The target is a tyrosine-type recombinase/integrase from Eubacteriales.

Target sequence: MRKFDSYLPYVPTQKEADIFISSFSDLKPKAMVSLMYSAGLRVGEVCHLRYCDIERKNMRIHIAHSKNRSDRYALLSQKALDILTQYWFEYDRPYHWLFPKQTDPSRPIDTFYIMRHMRAHEESLGWEHRITCHSFRHAFGTHLYENGTDLLTIKNLMGHKSLNSTLIYIHLASYQARNVLSPFDRIGGGSIE

Starting binder: MSKSDKKIKKRALKKLKKRYREVLKILEDVEDNSGGKVDPEIIVLLWHPLDTLEEQIHKIEKL

Structure prediction before any mutation:
Amino acid sequence: MRKFDSYLPYVPTQKEADIFISSFSDLKPKAMVSLMYSAGLRVGEVCHLRYCDIERKNMRIHIAHSKNRSDRYALLSQKALDILTQYWFEYDRPYHWLFPKQTDPSRPIDTFYIMRHMRAHEESLGWEHRITCHSFRHAFGTHLYENGTDLLTIKNLMGHKSLNSTLIYIHLASYQARNVLSPFDRIGGGSIE
Amino acid sequence: MSKSDKKIKKRALKKLKKRYREVLKILEDVEDNSGGKVDPEIIVLLWHPLDTLEEQIHKIEKL
């Protein structure tokens, strides 16, 4: 693991992600980062979310097709929904683009909006600059893998067409966080205590 | 900062942001369509040019 650290992207820990997200005072960047981390969304996917893409009834987010027209459904975390709801009311209930451009609400917000806010937020926390627009999507995949989610599930949640794209989370994961329990040791006691 | 310097700054930012969007689209396409043909460590390294562009944009915006 350590031999590959010099070229691997930084992945915030679960604690660092929680601190970074919870300490935003502005609900708009807070909601955007919450969605990237809780649902594994790309920055462009967050920027292009529409109000109707948030499916509260089924607790999922519709991610419209990319170039090959393969739609997917991402997780809608209850924590992210709570933050998103506060944002929605605070920002006068946007009804088309969930995050509209301030100067032209008929257009989605620019990716550079969130890039600037994340960088300024790092600086306000006194952190070295390590968080990029992909850090929270990487953290979603990595933390799911560390917590025992299978790669096929992660692949589907992130919209990867091949497991090869998902294999990076094996390399990003902390060795200490991966515990394999023999099925024999799960009988009667592995899930309790 | 002179009017000429502000114009150079705006032009540089516009070009860097355009390149950032172009690189981002390429990286997302590769991530979506790697098809098992690209080493996952190489896929990770393809994000380095994007991070470099982000840093250049940040530094110029602060001038």

All structures and changes in binding described here are computed predictions, not measurements.

The first variant, E31W/G36L, alters the binder's first helix. Glu31 forms salt bridges with the target's Arg42 and Arg137 and a hydrogen bond with its His160, while Gly36 makes a backbone hydrogen bond to its Ser162. The predicted interaction loses strength against the running best, here the starting binder. Trp31 lies against the target's Ser165 and Ile168 but cannot pair with the arginines, and Leu36 gives up the bond to Ser162. Either loss could be responsible.

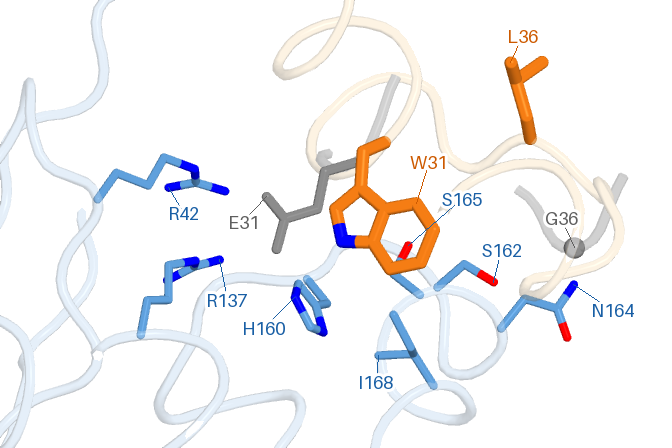
E31W/G36L near the target's Arg42, Arg137, His160 and Ser162, with old side chains gray, new ones orange and target residues blue. Each close-up shows one of several predicted models, with close polar atoms joined by dashes; the text counts only contacts that most of the models share.

E31K/E41K/K62R changes the same glutamate along with two residues of the second helix: Glu41, which rests on the target's Phe4, and Lys62, which grazes its Glu123. This variant is predicted to be a much weaker binder, and no reliable bound structure emerges. A lysine facing two target arginines would plausibly be repelled, although the second charge reversal, at position 41, may also contribute.

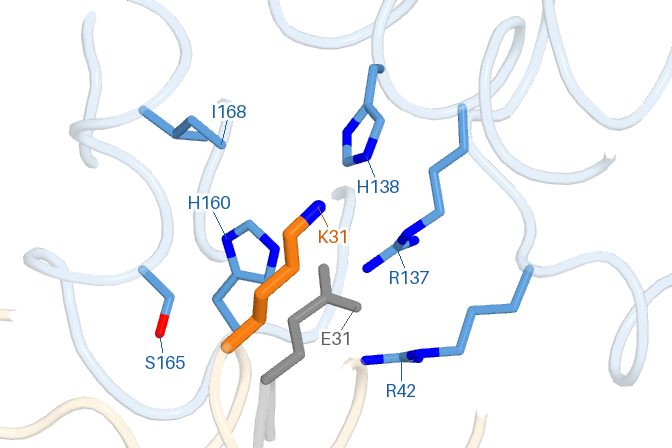
E31K beside the target's Arg42, Arg137 and His160.

R21I/K62W replaces Arg21 of the first helix, which pairs with the target's Asp110 and lies against its Phe112, together with the peripheral Lys62. Predicted binding parallels the running best. Ile21 keeps the Phe112 contact, and Trp62 finds no lasting partner. The salt bridge to Asp110 appears dispensable.

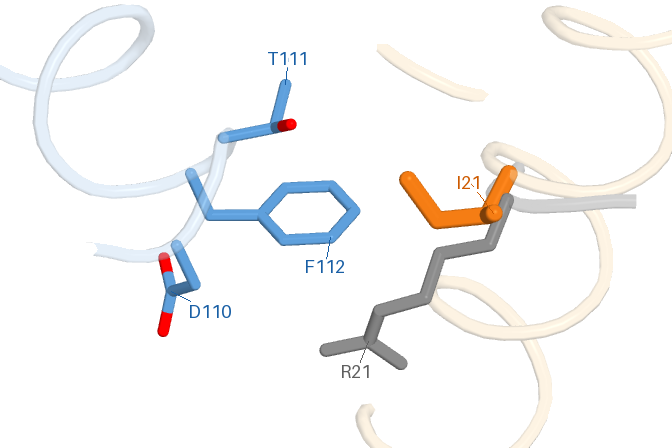
R21I beside the target's Asp110 and Phe112.

In the second helix, P40R/I57M exchanges Pro40, which sits on the target's Leu167, and Ile57, which sits on its Phe112. The binder is expected to bind less avidly. Met57 preserves its contact, but Arg40 only brushes the target's Asn164 and Leu167. A long, charged side chain probably suits this nonpolar spot less well than proline's compact ring.

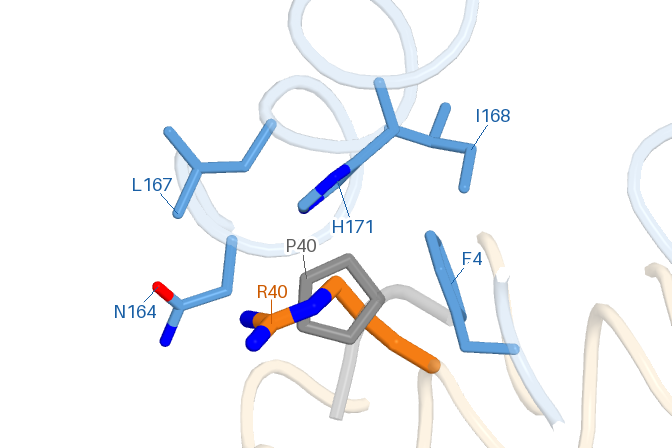
P40R near the target's Asn164, Leu167 and Ile168.

Y20L/D32L removes two side chains from the first helix: Tyr20, which covers the target's Phe112 and Met115, and Asp32, which pairs with its Arg42. The variant is predicted to bind far less tightly than the running best, and the modelled complex is too uncertain to interpret. Loss of the aromatic ring, a leucine in polar surroundings, or both could be at fault.

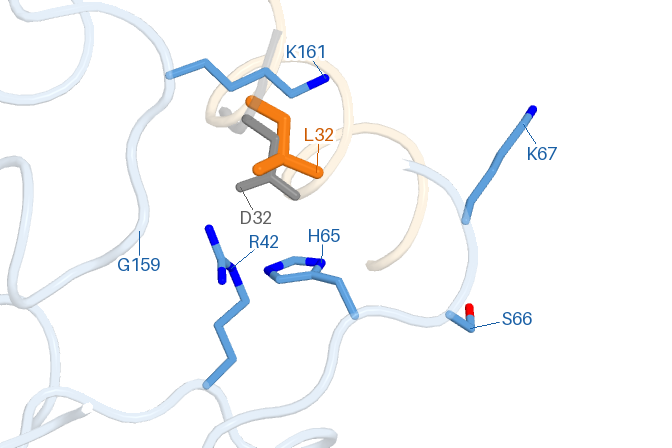
D32L near the target's Arg42 and Lys161.

D32K/N33D reverses the charge of Asp32 and alters the neighboring Asn33, which lightly touches the target's Asn68 and Lys161. Predicted affinity is maintained. Lys32 still lies along the target's Arg42 and bonds backbone to backbone with its Lys161, while Asp33 forms a salt bridge with that lysine. The original bridge from position 32 thus seems replaceable, at least when another forms next door.

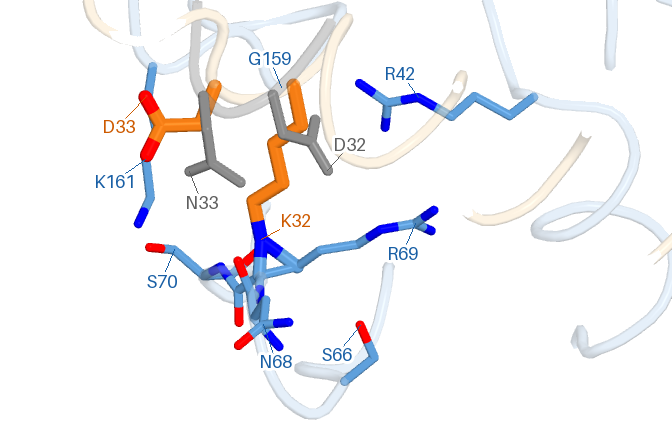
D32K/N33D near the target's Arg42, Asn68 and Lys161.

G36D/W47Y changes Gly36, with its backbone bond to the target's Ser162, and Trp47, which projects from the second helix onto the target's His134 and His138. The predicted interaction gains greatly in strength, and this variant becomes the running best. Tyr47 retains both histidines and adds packing and a backbone hydrogen bond with the target's Tyr7. Asp36 makes backbone bonds with the target's Ser162 and Asn164. Elsewhere, the binder's Tyr20 bonds to His134 and its Ile43 meets the target's Ile168, although Glu31 lets go of His160. The smaller ring may let the binder settle more closely, but the two mutations cannot be credited separately.

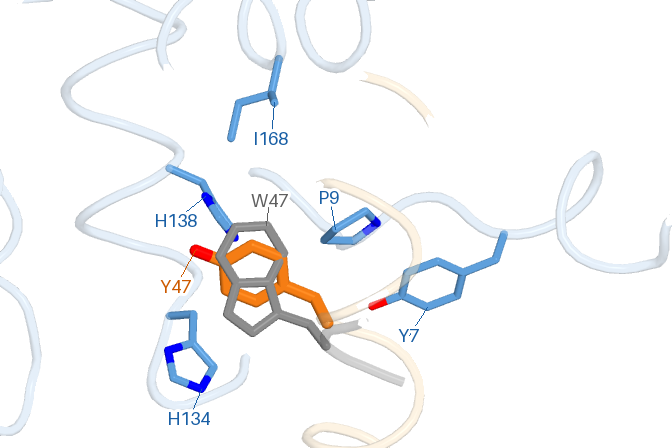
W47Y among the target's Tyr7, His134 and His138.

L24D/L50A/D51I involves both helices. Leu24 grazes the target's His134, Leu50 rests against it, and Asp51 forms a hydrogen bond with the target's Tyr7. The variant is a weaker binder in the prediction. Asp24 bonds to His134, but Ala50 hardly reaches it, and Ile51 trades the Tyr7 bond for contact with the target's Pro9 and Thr132. The losses at positions 50 and 51 probably outweigh the new contacts.

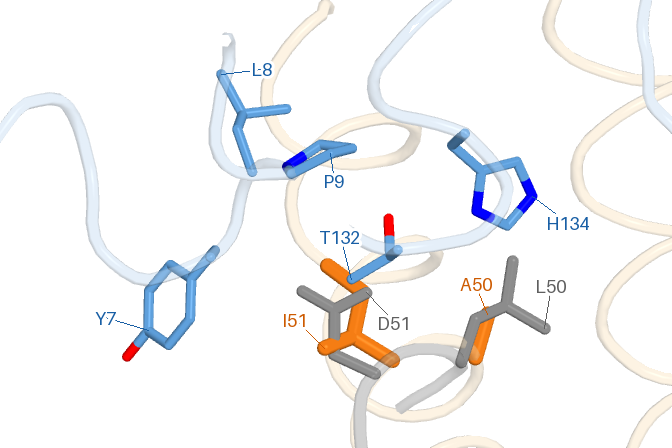
D51I and L50A near the target's Tyr7, Pro9, Thr132 and His134.

L24D/P40I/I60V combines the same Leu24 mutation with changes to Pro40, on the target's Leu167, and Ile60, which has no persistent target contact. Predicted binding underperforms the running best. Asp24 makes no hydrogen bond this time. Ile40 spreads over the target's Leu167, Ile168 and His171, yet the binder's Gly35 and Asp36 lose backbone bonds to the target's Asn164 and Ser162, respectively. Proline, which suits the start of a helix, may help hold the preceding turn in place.

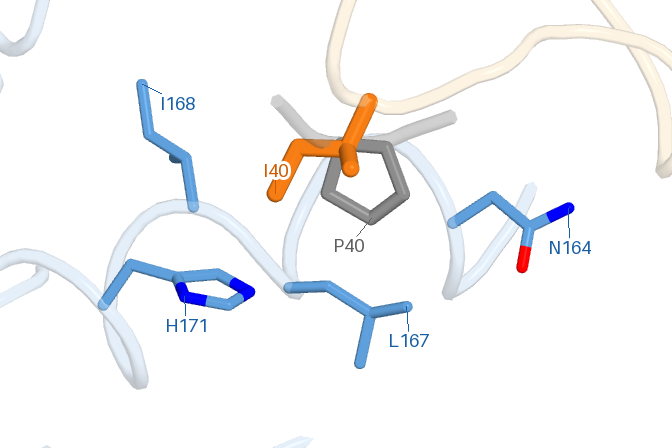
P40I against the target's Leu167, Ile168 and His171.

I43K/L50V alters two nonpolar residues of the second helix, Ile43 on the target's Ile168 and Leu50 on its His134. The binder is expected to bind much less avidly. Val50 still reaches the histidine, whereas Lys43 leaves Ile168 and forms hydrogen bonds with the target's Asn164 and Ser165. Backbone bonds from the binder's Gly35 and Asp36 are again lost. The likely cost is a charge placed where hydrophobic packing had been, though the shorter valine may add to it.

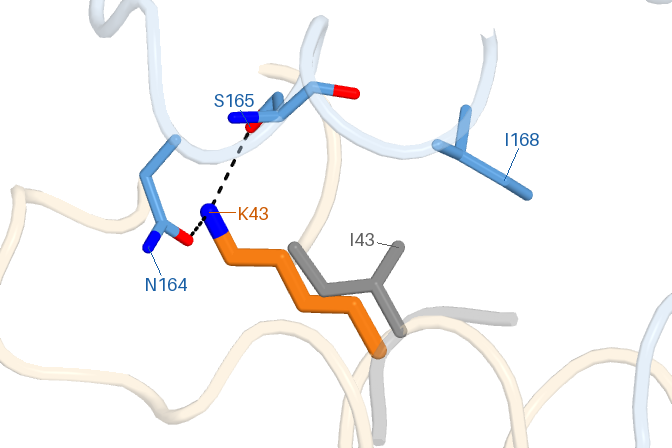
I43K near the target's Asn164, Ser165 and Ile168.

L24D/V44I/H58L joins the Leu24 mutation to two in the second helix. Val44 touches the target's Leu8, Pro9 and Ile168, and His58 forms hydrogen bonds with its Arg119 and Glu123. The variant is predicted to bind more tightly and becomes the running best. Asp24 bonds to the target's His134, Ile44 fits against its Tyr7, Ile168 and His171, and Leu58 lies along its Met115, Arg116 and Arg119. The binder's Glu31 regains His160, while Asp36 loses its backbone bonds. Arginine has a nonpolar stem on which leucine can rest, so better hydrophobic packing is a plausible explanation. Asp24 also appears in two variants predicted to be weaker, and its own contribution remains unclear.

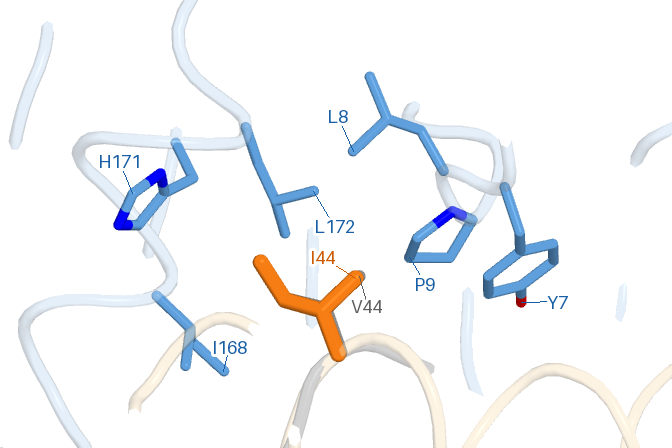
V44I among the target's Tyr7, Ile168 and His171.

R11A/K17R changes two residues of the first helix. Arg11 makes no lasting target contact, and Lys17 lies on the target's Phe112, close to the like charge of its Arg116. Predicted affinity holds at the level of the running best. Ala11 stays clear of the target, and Arg17 reproduces both the packing and the nearness of positive charges, so little has changed chemically.

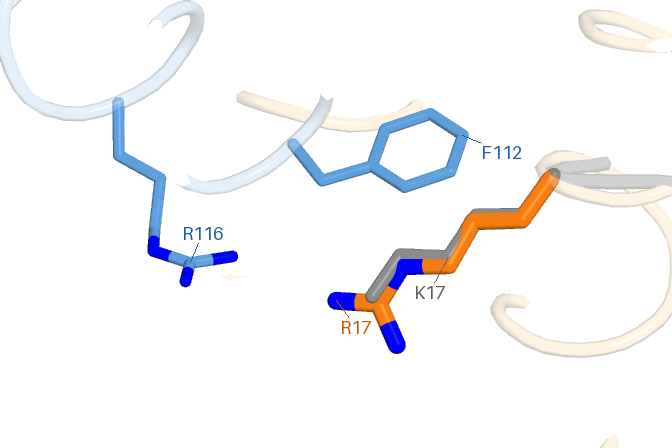
K17R beside the target's Phe112 and Arg116.

E41R/I44V reverses the charge of Glu41, now against the target's His171, and shortens Ile44, which touches its Tyr7, Ile168 and His171. The predicted interaction loses much of its strength. Arg41 comes close to the target's Arg2, and neither new residue retains His171. Since valine occupied position 44 in the earlier running bests, charge repulsion is the likelier main cause, in keeping with the result for the variant containing Lys41.

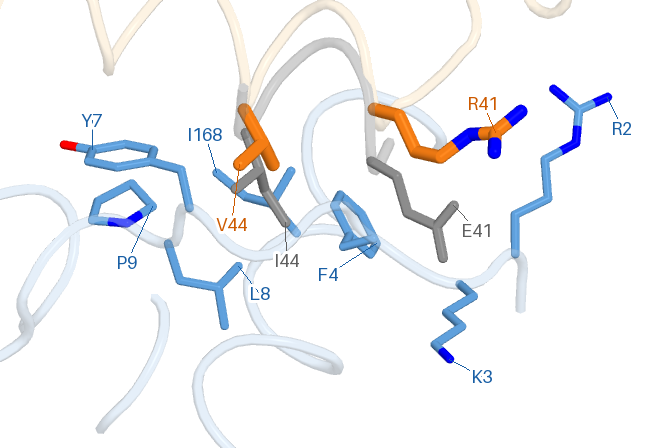
I44V and E41R near the target's Arg2, Phe4, Tyr7 and Ile168.

E54S/L58I/E61Y reworks the far end of the second helix. Glu54 touches the target's Met115 and Thr132 and bonds to the backbone of its Cys133, Leu58 lies along its Met115, Arg116 and Arg119, and Glu61 pairs with Arg116. This variant is predicted to be a weaker binder. Ile58 keeps the same partners, but Ser54 retains only Met115, and Tyr61 touches Arg116 without a salt bridge. The missing polar interactions of the glutamates probably account for the decline.

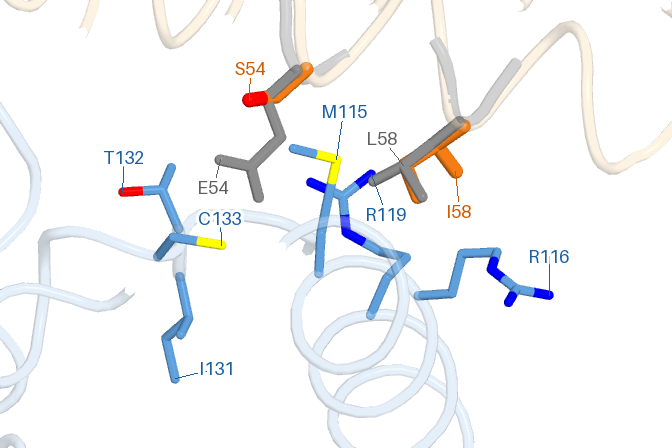
L58I and E54S near the target's Met115, Arg119, Thr132 and Cys133.

K17R/E28N repeats the Lys17 mutation and replaces Glu28 of the first helix, which rests on the target's Arg42 near its negatively charged Glu45. Binding is predicted to parallel the running best. Arg17 behaves as before, and Asn28 forms a hydrogen bond with Arg42. With target charges of both signs nearby, removing the acid may cost about as much attraction as it relieves repulsion.

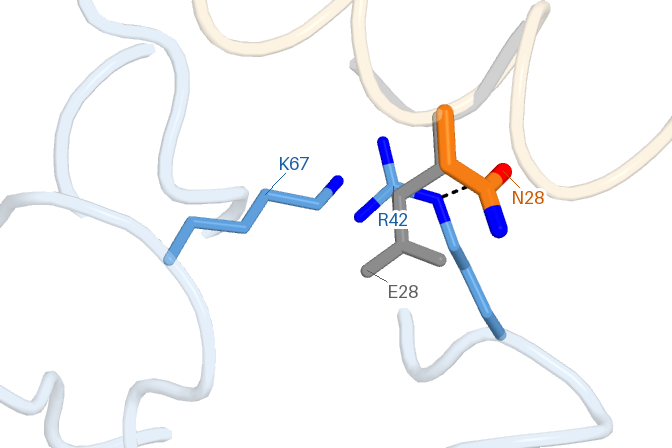
E28N beside the target's Arg42.

K17W/G35H/I44F enlarges Lys17, on the target's Phe112, Gly35, whose backbone bonds to the target's Asn164, and Ile44, among its Tyr7, Ile168 and His171. The binder is expected to bind less avidly. Trp17 covers the target's Thr111, Phe112 and Met115, and Phe44 reaches a broader patch that includes its Phe4, Leu8 and Leu172. However, the binder's Tyr20 and Arg21 lose Phe112, and His35 loses the backbone bond. The large rings may displace existing contacts, and the turn may need glycine's flexibility.

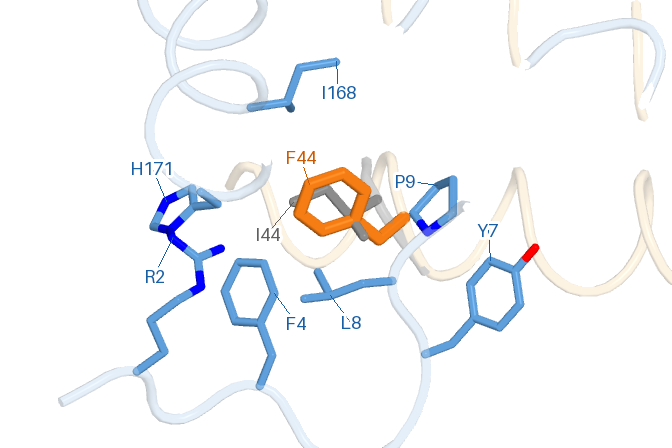
I44F among the target's Phe4, Leu8, Pro9, Ile168 and His171.

Y20W/E31D/D32E changes side-chain sizes in the first helix. Tyr20 touches the target's Phe112 and Met115 and bonds to its His134, Glu31 pairs with its Arg42 and Arg137, and Asp32 also pairs with Arg42. The variant is predicted to bind about as tightly as the running best. Trp20 gives up the hydrogen bond but covers more surface, and Asp31 keeps both salt bridges. Glu32 leaves Arg42 for a hydrogen bond with the target's His65, near the like charge of its Glu45. Preserving an aromatic ring at 20 and an acid at 31 seems to matter more than their exact size.

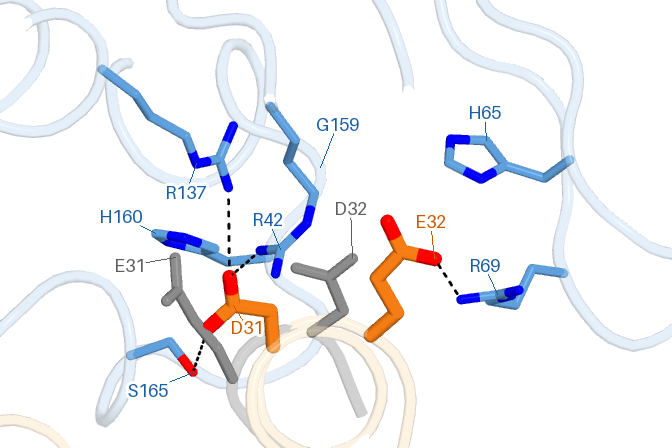
E31D and D32E near the target's Arg42, His65, Arg137 and His160.

The best design overall carries L24D/G36D/V44I/W47Y/H58L. It is predicted to bind far better than the starting binder, and its interface is modelled with confidence.

Final binder: MSKSDKKIKKRALKKLKKRYREVDKILEDVEDNSGDKVDPEIIILLYHPLDTLEEQILKIEKL

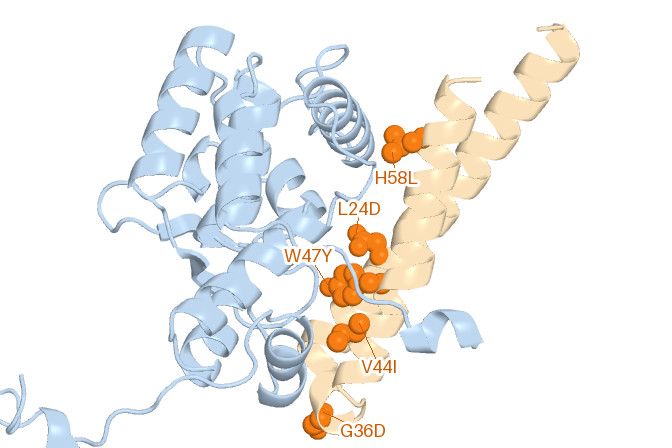
The final complex, with the target pale blue, the binder pale orange and the side chains that differ from the start as orange spheres.

The predictions favor a binder that combines fitted nonpolar packing with well-placed acids, though every inference rests on mutations made in combination. In the first helix, they favor an aromatic residue at 20 over the target's Phe112 and Met115, and an acid at 31 facing its Arg42 and Arg137. Around the turn, they favor keeping Gly35 and Pro40, with Asp36 accompanying Tyr47 in the largest gain. In the second helix, isoleucines at 43 and 44 suit the target's Ile168, Tyr47 and Leu50 suit its His134, and Leu58 suits its Met115 and neighboring arginine stems. The binder's Asp51, Glu54 and Glu61 supply polar links to the target's Tyr7, Cys133 and Arg116, respectively.

Binder positions 11, 21, 28, 33 and 62 tolerate the changes tried, and position 32 can do without its salt bridge. The predictions discourage positive charge at 31, 40, 41 or 43, the loss of the ring at 20, and bulky replacements that gain surface at the expense of established contacts.